Substitutions in a minibinder against a clostridial PASTA domain-containing protein

The target is a PASTA domain-containing protein from Clostridia, possibly a single domain of it: MRNVEGLELSAAINALEADGIQVTTIEVSSRKGVDGDERRVVRAKQTGENSAELTFAVFKTRIDAPEE

The starting design is a minibinder of 82 residues: SFNEEEVAQILVTLIKIVLSFLGLHGEDSEDIEEILEEAEKAKTKDEMRKLMKKVLKKLKKKGYTDLYENAEDIFENVLELL

All structures and outcomes described here are computed predictions, and none has been confirmed by experiment.

The first mutant combines I17F and N77T. Here the pair lowers predicted binding relative to the starting design, which remains the reference. Binder Phe17 leaves target Gly6 and reaches Glu38 and Thr61, while binder Phe21 loses target Arg40 and Phe59. The new ring may crowd its neighbour, although its effect cannot be separated from that of Thr77, which rests against target Val28.

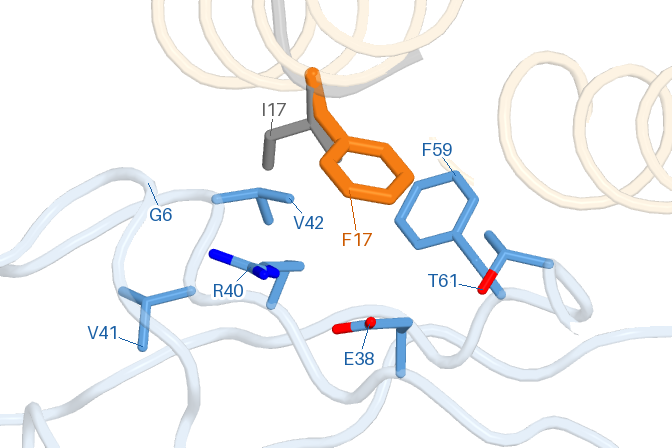
I17F is shown with the old side chain in gray, the new one in orange, and target residues including Gly6, Arg40 and Phe59 in blue. The close-ups each come from a single predicted structure, whose polar contacts are dashed; the discussion ignores those that don't recur across predictions.

If Y64Q and I74F are tested together, they should come out behind the reference. Binder Gln64 gives up the tyrosine's contact with target Ile63. Binder Phe74 keeps target Ala57 and Phe59 and trades Ser29 for Val28 and Val58, while binder Leu14 separates from target Val42. Either substitution could be responsible.

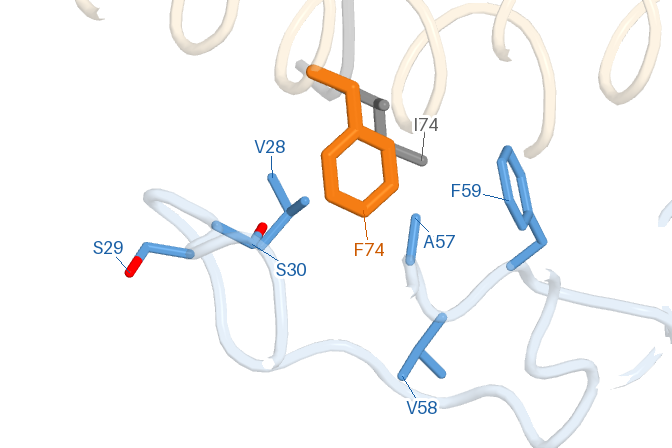
I74F is shown with target Val28, Ser29, Ala57, Val58 and Phe59.

With D66G, the modelled interaction is essentially undisturbed. Aspartate and glycine alike only graze target Lys60, so the binder's side chain probably contributes little in this design.

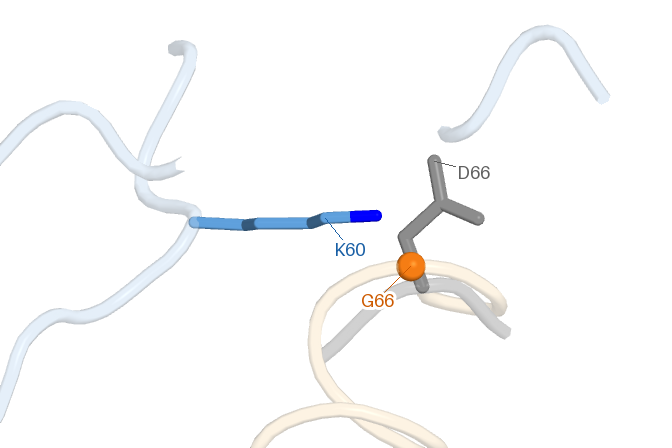
D66G is shown beside target Lys60.

The next mutant carries A8L and I10M, both in the binder's first helix. Here the pair raises predicted binding and becomes the reference. Position 8 makes no lasting contact before or after, and Met10 keeps target Arg43 but loses the isoleucine's contact with Val42. Binder Asp73 gains a hydrogen bond to target Ser30, but that bond also appears with D66G, so the contacts do not readily explain the gain.

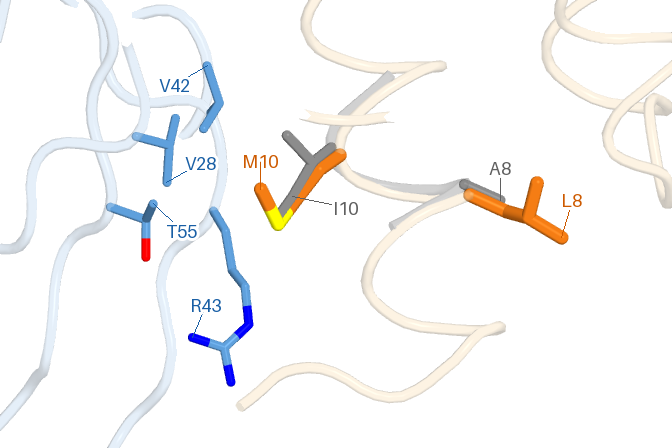
I10M and A8L are shown with target Val42 and Arg43.

If F2Y is tested, it should come out about level with the new reference. Either ring lies against target Arg43, and the hydroxyl added to this binder loop residue finds no evident partner.

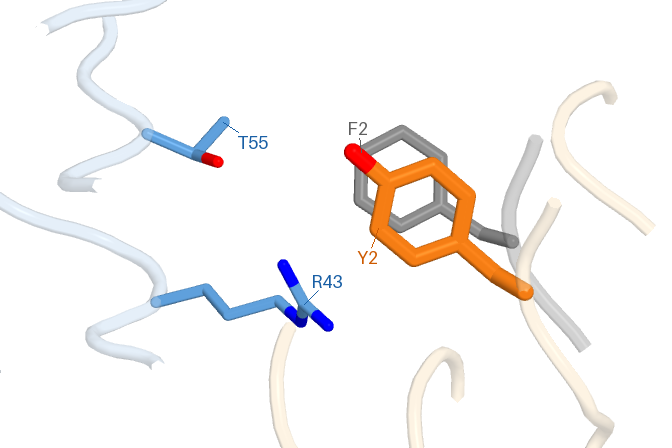
F2Y is shown with target Arg43 and Thr55.

Due to E6H and F21W, the predicted interaction is undermined. Binder His6 still touches target Arg43 but lacks the glutamate's salt bridge. Binder Trp21 keeps target Thr61 and loses Arg40 and Phe59, perhaps because the indole is too bulky. Both losses are plausible causes.

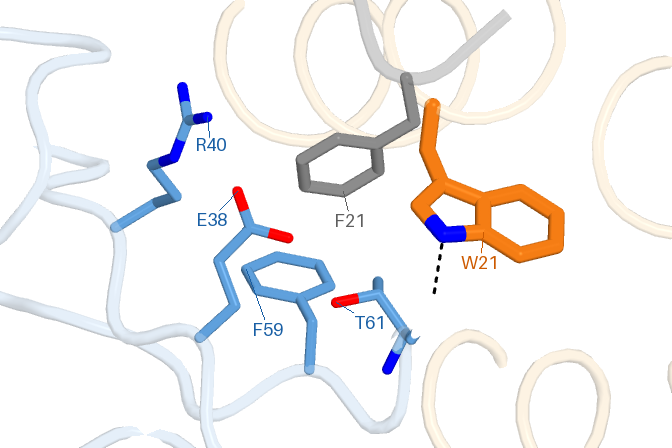
F21W is shown with target Arg40, Phe59 and Thr61.

Another mutant pairs the reversion M10I with T13N. Here predicted binding holds steady, and neither substitution is retained. Binder Ile10 regains target Val42. Where binder Thr13 only rests on Val42, Asn13 hydrogen-bonds to that residue's backbone and to target Glu5. The additional contacts bring no net benefit, possibly because the substitutions offset each other.

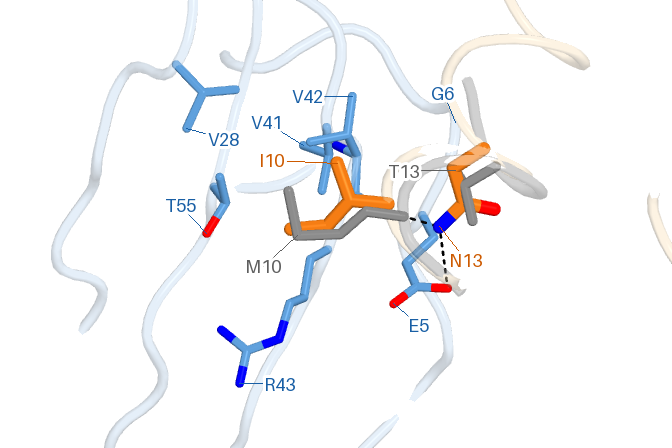
T13N and M10I are shown with target Glu5, Val42 and Arg43.

If N70Y is tested, it should fall behind the reference. Asn70, in the binder's fourth helix, hydrogen-bonds to the backbone of target Val58 and Lys60 and lies against Phe59. Tyrosine forfeits all of this and merely brushes target Val34, while binder Leu14 and Val18 also lose Phe59. A compact amide can both donate and accept hydrogen bonds, and probably fits this stretch of backbone as a large ring cannot.

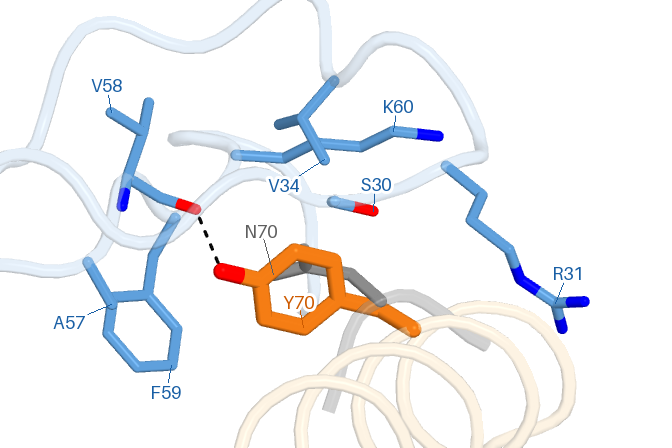
N70Y is shown with target Val34, Val58, Phe59 and Lys60.

With F21Y, the computed interaction is largely undisturbed. Binder Tyr21 preserves the phenylalanine's packing against target Arg40, Phe59 and Thr61 and adds a hydrogen bond to Glu38. The shared ring seems to be what matters, and the new bond may only repay the cost of removing water from its partners.

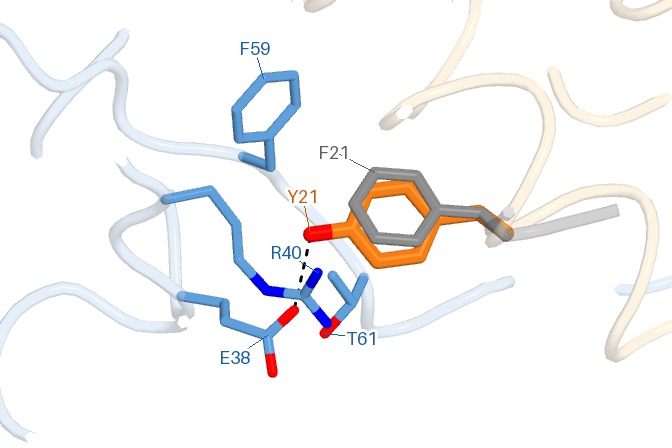
F21Y is shown with target Glu38, Arg40, Phe59 and Thr61.

In the next mutant, E6D keeps predicted binding steady. The binder's shorter aspartate still forms the salt bridge with target Arg43, suggesting that charge matters more than reach.

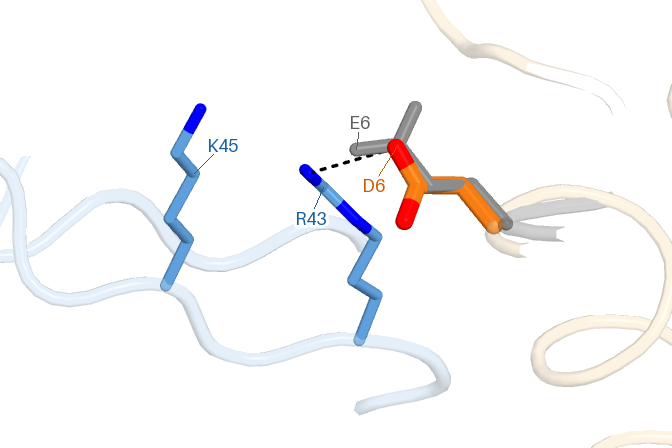
E6D is shown with target Arg43 and Lys45.

If E6W is tested, it should trail the reference. Tryptophan lies against target Arg43 without pairing with its charge, and binder Phe2 loses its own contact with that arginine. Together with the aspartate result, this points to a preference for an acid at binder position 6.

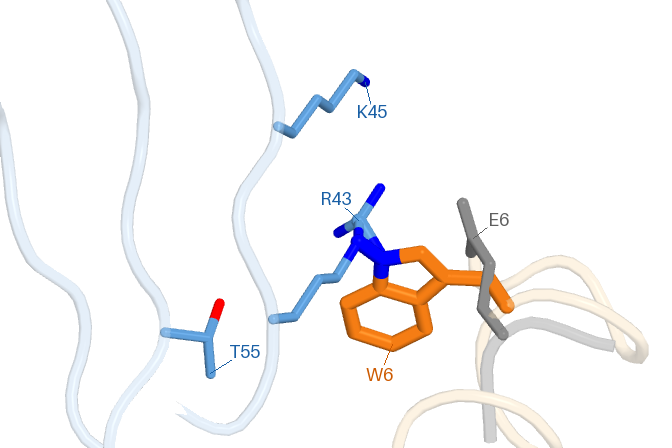
E6W is shown with target Arg43, Lys45 and Thr55.

N77Q leaves the modelled interaction about as it was. Binder Asn77 hydrogen-bonds to target Ser30 in the reference, whereas the longer glutamine rests against Ser30 and Arg31. This target loop appears to accept either arrangement.

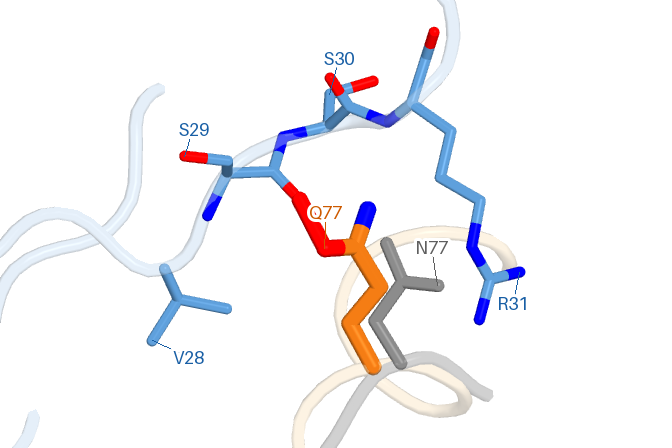
N77Q is shown with target Ser29, Ser30 and Arg31.

The following mutant carries F2P. Here the substitution raises predicted binding and is carried forward. Proline touches target Arg43, as phenylalanine does, and the new contacts arise elsewhere: binder Thr13, Phe21 and His25 meet target Glu5, Glu38 and Ile63, respectively. Proline restricts the backbone and may settle the loop preceding the first helix, although the local contacts do not establish this.

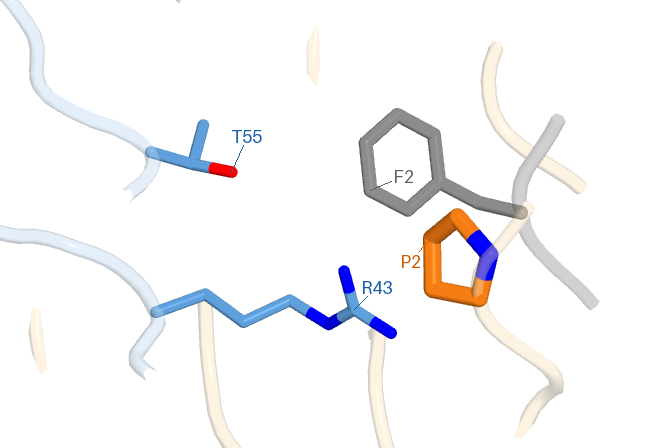
F2P is shown with target Arg43 and Thr55.

If N3S and E69D are tested together, they should finish about level with this reference. Neither original binder residue engages the target steadily, nor does Ser3, and Asp69 only skims target Lys32. Binder Pro2 loses target Arg43 at no evident cost, which suggests that the proline's benefit does not depend on that contact.

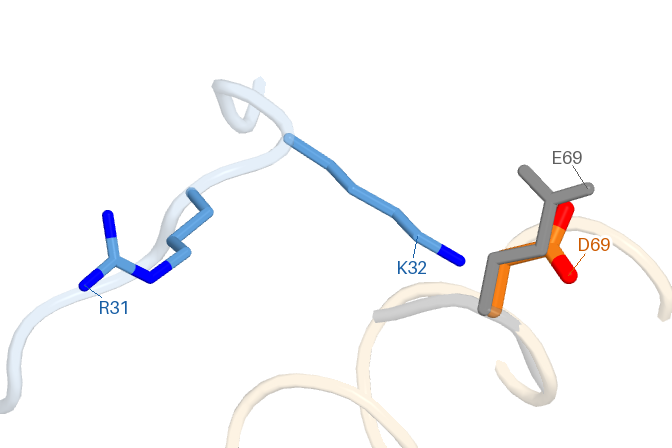
E69D is shown with target Arg31 and Lys32.

Due to P2D and F21T, the predicted interaction is weakened. Binder Asp2 does not take over the proline's contact with target Arg43, despite its complementary charge. The small Thr21 retains target Thr61 but loses Glu38, Arg40 and Phe59. Both substitutions may contribute, and a new salt bridge between binder Glu80 and target Arg31 does not compensate.

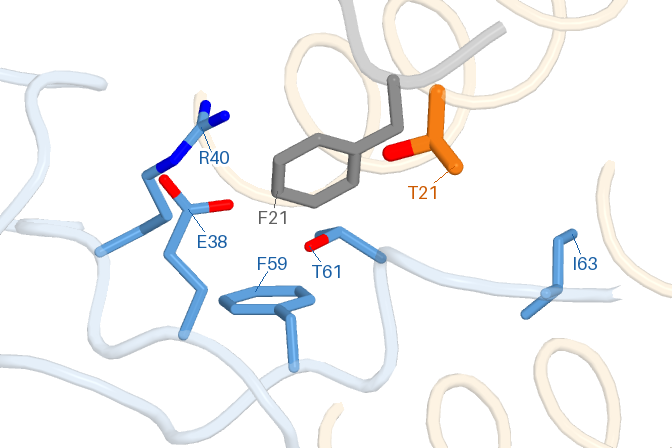
F21T is shown with target Glu38, Arg40, Phe59 and Thr61.

The next substitution, L14K, lowers predicted binding sharply. Binder Leu14 sits against target Val42 and Phe59, whereas the mutant cannot be placed reliably on the target, so its contacts are unknown. The likely cause is the cost of burying a charged amine against these nonpolar side chains.

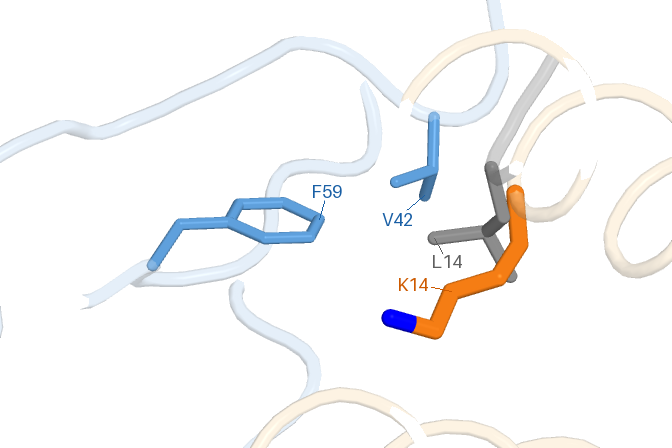
L14K is shown with target Val42 and Phe59.

If T13N and Y64M are tested together, they should come out ahead, and this mutant becomes the reference. Binder Asn13 keeps the threonine's packing against target Glu5 and Val42 and adds hydrogen bonds to Glu5 and the Val42 backbone. Binder Met64 loses the tyrosine's contact with target Ile63. The new bonds are an attractive explanation, but T13N gives no net gain when paired with M10I, and neither substitution is examined alone.

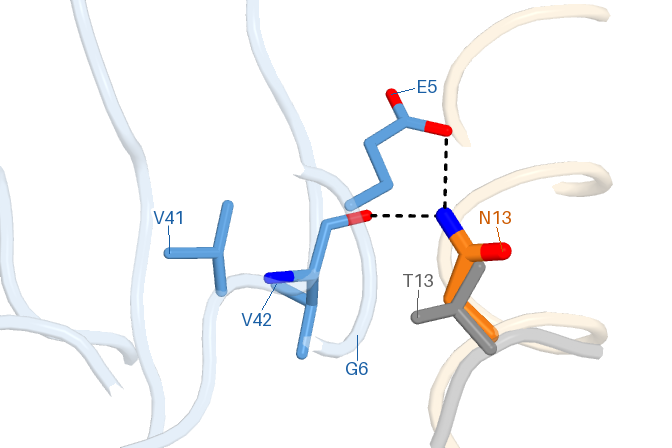
T13N is shown with target Glu5, Gly6, Val41 and Val42.

Due to F21I, the computed interaction is undermined. Like threonine, isoleucine at this binder position keeps target Thr61 and loses Glu38, Arg40 and Phe59. Because the substitution is made alone, it suggests that hydrophobicity is insufficient and that the reach and flat shape of the ring matter.

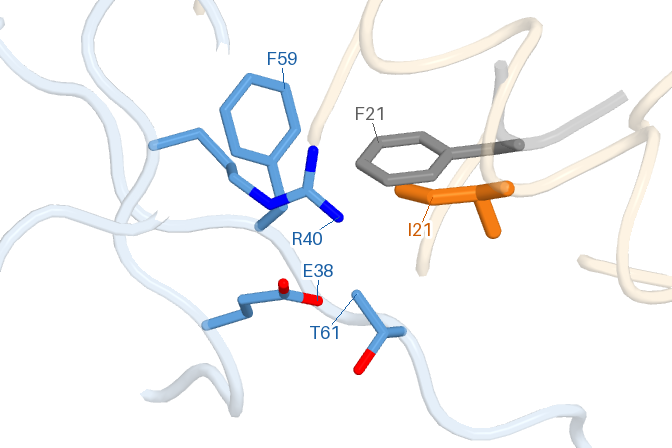
F21I is shown with target Glu38, Arg40, Phe59 and Thr61.

A further mutant combines E6K and I17L. Here the pair greatly lowers predicted binding. Binder Glu6 forms salt bridges with target Arg43 and Lys45 in the reference, and Lys6 replaces them with a positive charge close to Arg43. Binder Leu17 keeps the isoleucine's contacts with target Gly6, Arg40 and Phe59. Charge repulsion is therefore the likelier cause, although a contribution from leucine is not excluded.

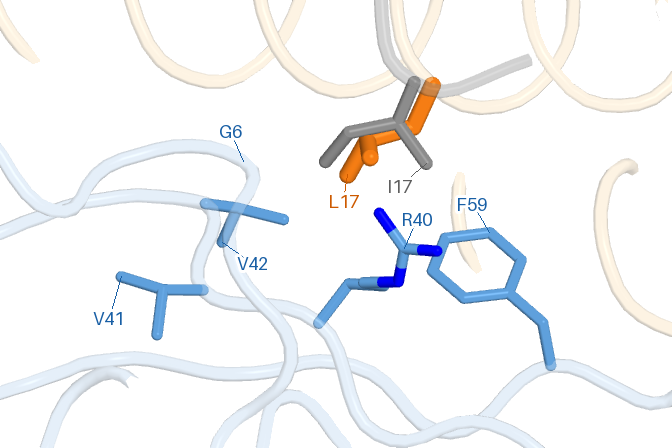
I17L is shown with target Gly6, Arg40 and Phe59.

The best design overall carries F2P, A8L, I10M, T13N and Y64M, and is predicted to bind far better than the starting design, with a confidently modelled interface: SPNEEEVLQMLVNLIKIVLSFLGLHGEDSEDIEEILEEAEKAKTKDEMRKLMKKVLKKLKKKGMTDLYENAEDIFENVLELL

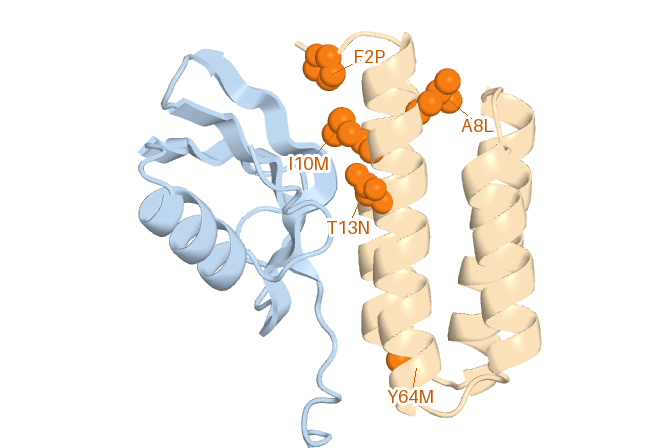
The final complex is shown with the target in pale blue, the binder in pale orange, and side chains that differ from the start as orange spheres.

The predictions favor a binder whose first helix covers target Val42 and Phe59 with nonpolar side chains. Binder Leu14 touches both, flanked by Met10, Ile17 and Val18, while Leu67 and Ile74 reach Phe59 from the fourth helix. Binder position 21 is best served by phenylalanine or tyrosine, spanning target Arg40, Phe59 and Thr61. Around this core, the favored polar residues are an acid at position 6, facing target Arg43, and asparagine at position 70, bonded to the backbone of target Val58 and Lys60. Proline is favored at binder position 2, whereas Leu8 with Met10, and Asn13 with Met64, are supported only as pairs.

The predictions argue against lysine at binder position 14, tyrosine at 70, loss or reversal of the negative charge at 6, and side chains at 21 that give up target Arg40 and Phe59. Phenylalanine at binder position 17 or 74 also looks unfavorable, though each appears only alongside another substitution.